Student: The binder covers a largely helical surface of a DUF2529 domain-containing protein from Bacillaceae, where aromatic and aliphatic side chains lie among charged ones.

The target is: MLKMFTTQLMGLFKRIEGKEEFAFEDGARLLTQAPAGEGCIYIFGAREMKAIESEALQGAEPLTSAKVLMNVAELTDADRVLLFTRTSADQEAITLAVQLQEKGIPMVAVSTAVEDGQLTDLADVHINLQLKKGLLPDDEGNRFGYPASMAGLYAYYGLKFTIDEILTEYDL

The starting minibinder, 81 residues long, is: GKEEREKRDKRIIKEAWLLAAIIIYNSRKAFRKYLKKRREENGDPDGEERDKEIAREFLKMLKKMGKQMIQNVKEELAAAN

Modelled complex:
């Protein structure tokens, strides 16, 4: 079971890397506008994506200029938002994204793009996790093993490495 | 004094990087939109991979231009002192 999960997970990571190359670059360039100015990168993770907040703020290599997004009211034009959620149709994330758009705060969203998912249109940059179904089949052919937070952490590191490269380039 | 001048120069350089970041970001989005529109008008199923290569070269060019812009700002600040 674990060997098959590992193979499927590596396949998922390779698809994200290959298909989202431009979104990683564009997302990182948008987010670095915060530390290049006088702002911060505010992070929000819905449900299981809260793990990414912990990695970014309390991990061994914290994200430069990052803060947890507690209240949209505290944000200014200098700030940028990095938002993680399971799917592009998740209502909590959509509600937050609408508030950010109304306030004119640019955002990068990371989620699995689904049909009718509004987050892909609301975000200035969207990174697609491509995790529509569980990675493993059960005895009846149903899918299980849905590692959304692992996929989110992979995308987070893709952004973090690119952000760090850009900040080094800026001598920041 | 010297300290005030250095603080002003660092702020100007930081503002120039912010401008470069905005220009690079917007130029990439506009160029990707243009390439996609052209592919759709031409009905070119193999064009996506070619356009990705073109977009990578465009990014390389934008990065070089951004670095040169910053270097020019640094040289002007040095010459003003």
């Amino acid at each position: 079971m674990l060997k098959m999960f590992t193979t499927q997970l590596m396949g998922l990571f390779k698809r994200i890397e290959g298909k989202e190359e431009f979104a990683f670059e564009d997302g990182a360039r948008l987010l670095t506008q915060a530390p290049a100015g006088e702002g911060c990168i505010y992070i929000f993770g819905a449900r299981e994506m809260k793990a990414i907040e912990s990695e970014a703020l309390q991990g061994a290599e914290p994200l430069t200029s990052a803060k947890v997004l507690m209240n949209v009211a505290e944000l200014t034009d200098a700030d940028r938002v990095l938002l993680f959620t399971r799917t592009s149709a998740d209502q909590e994330a959509i509600t937050l994204a609408v508030q950010l758009q109304e306030k004119g705060i640019p955002m990068v969203a990371v989620s699995t793009a689904v049909e009718d998912g509004q987050l892909t249109d609301l975000a200035d940059v969207h990174i697609n996790l491509q995790l529509k179904k569980g990675l493993l089949p059960d005895d009846e052919g149903n899918r299980f093993g849905y590692p959304a937070s692992m996929a989110g952490l992979y995308a987070y590191y893709g952004l973090k490495f690119t952000i760090d490269e850009i900040l080094t380039e800026y001598d920041l | 004094g010297k300290e005030e001048r250095e603080k002003r120069d660092k702020r100007i350089i930081k503002e120039a990087w912010l401008l470069a970041a905005i220009i690079i970001y917007n130029s990439r989005k506009a160029f990707r939109k243009y390439l996609k529109k052209r592919r759709e008008e031409n009905g070119d199923p193999d064009g996506e991979e070619r356009d990705k290569e073109i977009a990578r070269e465009f990014l390389k060019m934008l990065k070089k231009m951004g670095k040169q812009m910053i270097q020019n700002v640094k040289e002007e600040l040095a010459a003003a002192n």

Tutor: Every structure and outcome here comes from computational prediction, not measurement. Edited positions belong to the binder, and the residues they touch belong to the target.

Student: With the start as the reference, does K to R at position 14 weaken the interaction? This first-helix lysine touches A36 and L172 and hydrogen-bonds to the G37 backbone.

Tutor: No, predicted binding is essentially unaffected, so lysine stays. Arginine bonds to the P35 and A36 backbones and forms a salt bridge with E38, apparently an even trade.

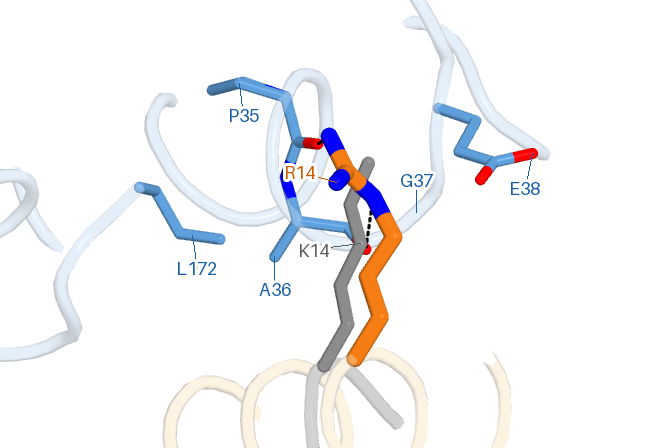
K to R at position 14 near P35, A36 and E38, with the old side chain gray, the new orange and target residues blue. Throughout, dashed lines are the polar contacts of just the one model drawn; the discussion ignores those that don't recur across predictions.

Student: What does K to D at position 63 do? This second-helix lysine sits near the similarly charged R29.

Tutor: It impairs predicted binding and is dropped. Aspartate pairs with R29, which looks favorable, while binder A21 loses contact with Y170. The contacts don't clearly explain the decline.

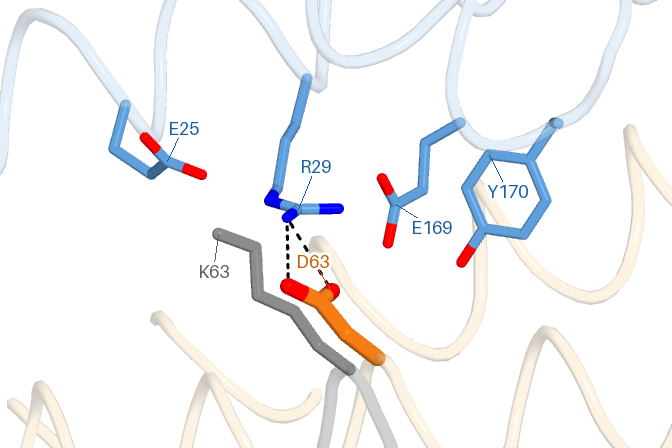
K to D at position 63, with target E25 and R29.

Student: Is a mutant with W to F at position 17, Y to Q at 25 and I to V at 70 worth synthesizing? Tryptophan touches E169 and Y170, tyrosine meets D26, L30 and V125, and isoleucine has no lasting contact.

Tutor: Likely yes: predicted binding improves, making this the reference. Phenylalanine nestles among T32, A36, I166, Y170 and L172, glutamine hydrogen-bonds to Q33, and valine reaches Y170. The smaller ring may fit that mostly nonpolar patch better, but no edit can be credited alone.

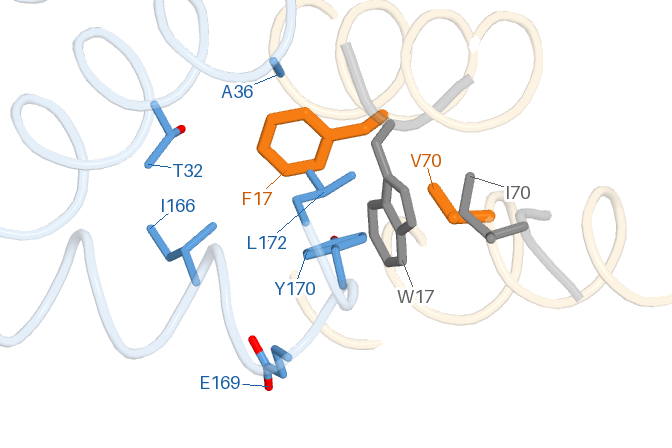
W to F at position 17 and I to V at 70, with target T32, I166 and Y170.

Student: Would L to Y at position 59 tighten or loosen the grip? This second-helix leucine rests against F22 and E25.

Tutor: Loosen it greatly, the prediction says. Tyrosine keeps F22 but loses E25, and binder R28 rearranges, suggesting the ring is too bulky here.

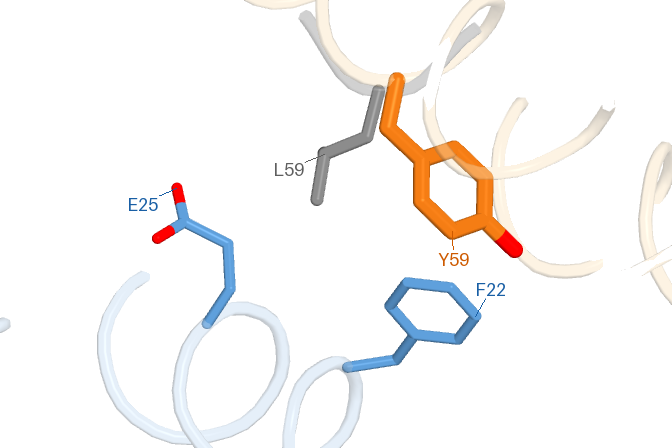
L to Y at position 59, with target F22 and E25.

Student: Would swapping that same leucine, L to N at position 59, improve our hit?

Tutor: No, it is a large predicted setback, so leucine stays. Asparagine only grazes F22; it is probably too short and polar to replace leucine's packing.

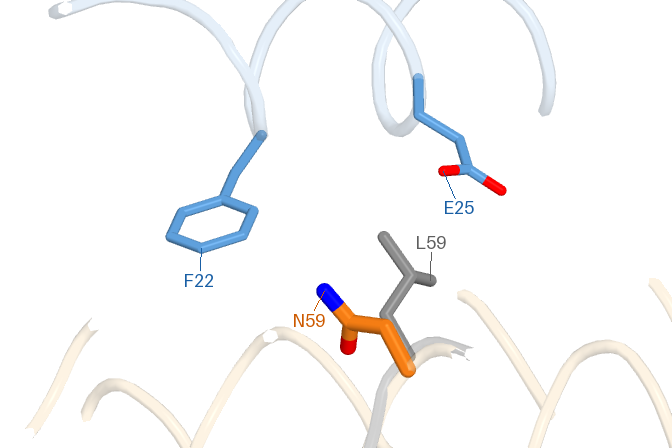
L to N at position 59, with target F22 and E25.

Student: Does combining K to Y at position 52, R to Y at 56 and L to R at 59 weaken the interaction? All three original residues touch F22, and the arginine also pairs with E21.

Tutor: Yes, the modelled interaction weakens sharply, and the reference stands. All three still touch F22, and the new arginine bridges to E25 and D26, but the E21 salt bridge disappears. Losing it or the leucine may contribute.

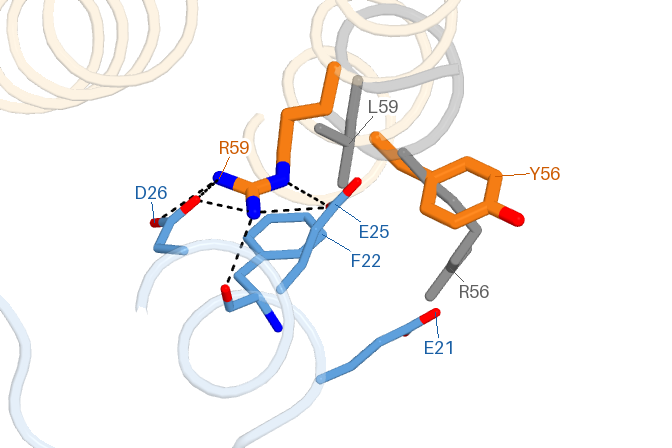
L to R at position 59 and R to Y at 56, with target E21, F22, E25 and D26.

Student: What does K to Y at position 52 do alone, replacing the lysine lying against F22?

Tutor: It severely impairs predicted binding, so lysine stays. Tyrosine retains F22 and hydrogen-bonds to E21 and the G18 backbone, while binder R32 loses its salt bridge with D26. Removing a positive charge beside this acidic stretch may be costly.

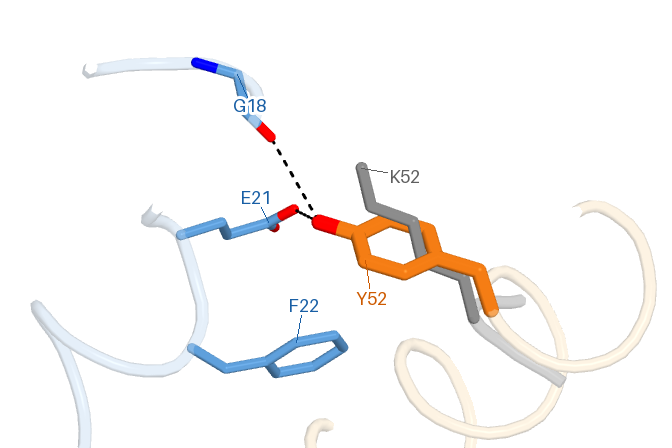
K to Y at position 52, with target G18, E21 and F22.

Student: Is A to L at position 21 worth making for tighter binding? This first-helix alanine touches Q33.

Tutor: Likely yes; it is predicted to bind better and becomes the reference. Leucine reaches R29 and T32 as well as Q33, probably filling space that alanine leaves empty. Even polar target residues offer carbon atoms to pack against.

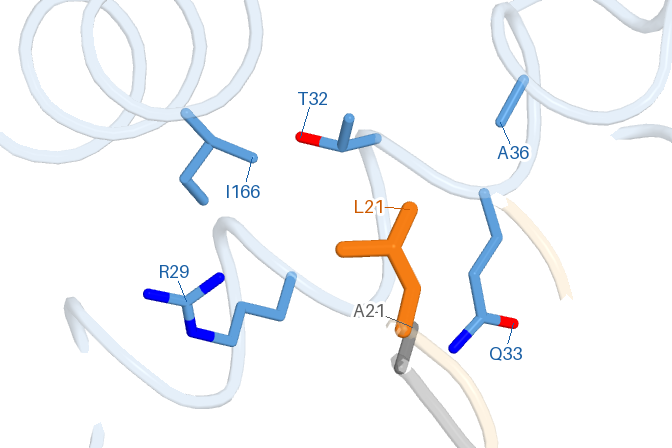
A to L at position 21, with target R29, T32 and Q33.

Student: Would A to V at position 20, R to P at 32 and G to L at 66 tighten or loosen the grip? Alanine and glycine only brush Y170, while arginine pairs with D26.

Tutor: The expected grip is far looser, and the edits are dropped. The prediction cannot place this binder reliably, so no contacts can be read. Proline may disrupt the first helix, or the larger side chains may crowd Y170.

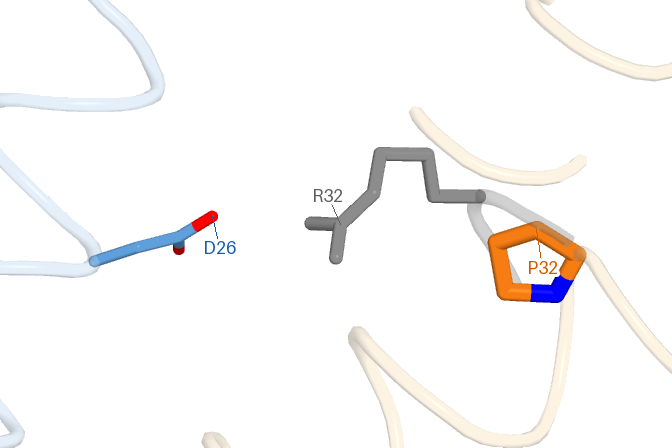
R to P at position 32, with target D26.

Student: Would Q to F at position 25 with R to M at 28 improve our hit? Glutamine hydrogen-bonds to Q33; arginine touches F22 and pairs with D26.

Tutor: Yes, it is a predicted improvement and the new reference. Phenylalanine lies against D26, L30 and V125, methionine keeps F22, and binder K29 gains a hydrogen bond to the D124 backbone. Nonpolar packing plausibly outweighs the lost polar contacts, though each edit's share is unknown.

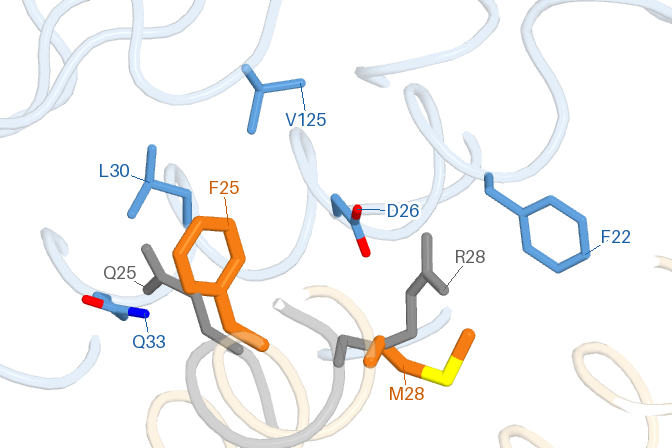
Q to F at position 25 and R to M at 28, with target F22, D26, L30 and V125.

Student: Does A to S at position 20, where alanine skims Y170, weaken the interaction?

Tutor: No, the computed interaction is about the same, and alanine stays. Serine hydrogen-bonds to Y170, perhaps just repaying the cost of taking its hydroxyl out of water.

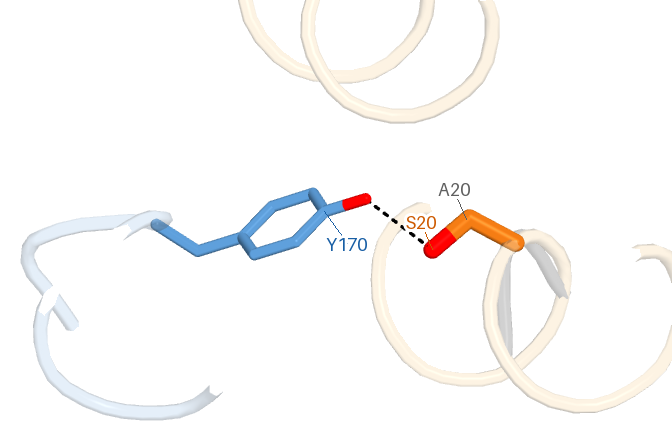
A to S at position 20, with target Y170.

Student: What does A to Q at position 55 do? This second-helix alanine sits against F22.

Tutor: It leaves predicted binding essentially unchanged and isn't kept. Glutamine also touches F22 while binder R32 loses that contact, so the extra length seems to add little.

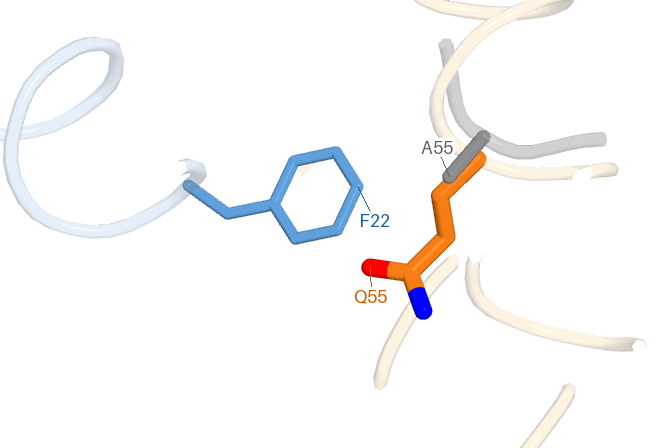
A to Q at position 55, with target F22.

Student: Is K to I at position 14 with L to Y at 59 worth synthesizing? In this reference, lysine touches A36 and bonds to the P35 backbone, and leucine meets E25.

Tutor: No, it is predicted to bind far worse. Isoleucine scarcely reaches A36, while tyrosine hydrogen-bonds to E25 and R29. Since tyrosine alone hurts an earlier reference, it is the likelier cause, though isoleucine may contribute.

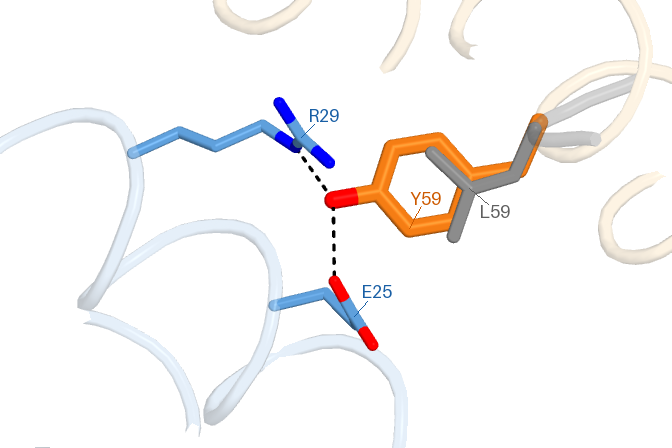
L to Y at position 59, with target E25 and R29.

Student: Would N to E at position 42 tighten or loosen the grip? This first-helix asparagine has no regular target partner.

Tutor: Neither, by prediction, so asparagine stays. Glutamate finds no partner either, which probably explains it.

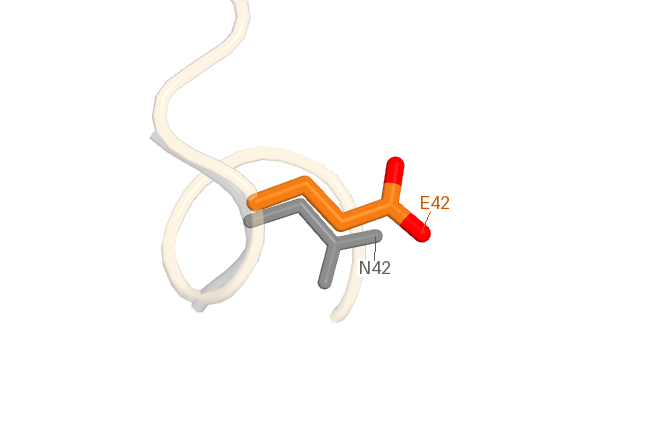
N to E at position 42, with no target residue close enough to draw.

Student: Would N to D at position 26 with R to Q at 32 improve our hit? Asparagine makes no persistent contact, and arginine touches F22.

Tutor: No, it is a lateral change in predicted binding, and the reference stands. Aspartate stays off the target, while glutamine keeps F22 and hydrogen-bonds to target D26, apparently an adequate substitute.

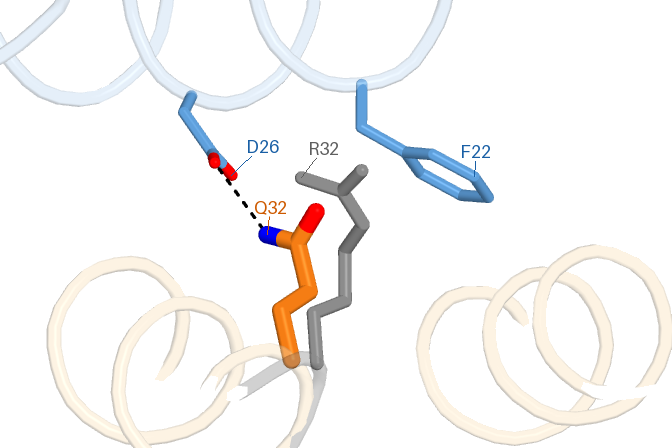
R to Q at position 32, with target F22 and D26.

Student: Which design is best overall?

Tutor: The one carrying F17, L21, F25, M28 and V70. It is predicted to bind far better than the start, with a confidently modelled interface: GKEEREKRDKRIIKEAFLLALIIIFNSMKAFRKYLKKRREENGDPDGEERDKEIAREFLKMLKKMGKQMVQNVKEELAAAN

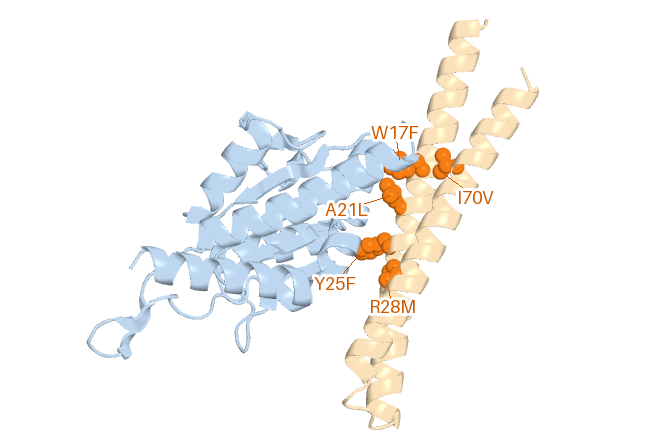
The final complex, with the target pale blue, the binder pale orange and side chains that differ from the start as orange spheres.

Student: What does this target want from a binder?

Tutor: The predictions favor nonpolar side chains along the first helix, most clearly leucine at 21 against target T32 and Q33. Support for the others comes from combined edits: phenylalanine at 17 beside target I166 and Y170, phenylalanine at 25 over L30 and V125, methionine at 28 on F22, and second-helix valine at 70 on Y170.

On the second helix, they also favor keeping binder K52, L59 and K63, facing the target stretch from F22 to R29. They disfavor tyrosine at 52, tyrosine or asparagine at 59, aspartate at 63 and possibly proline within a helix. On this surface, an extra hydrogen bond or salt bridge is no guarantee of tighter predicted binding.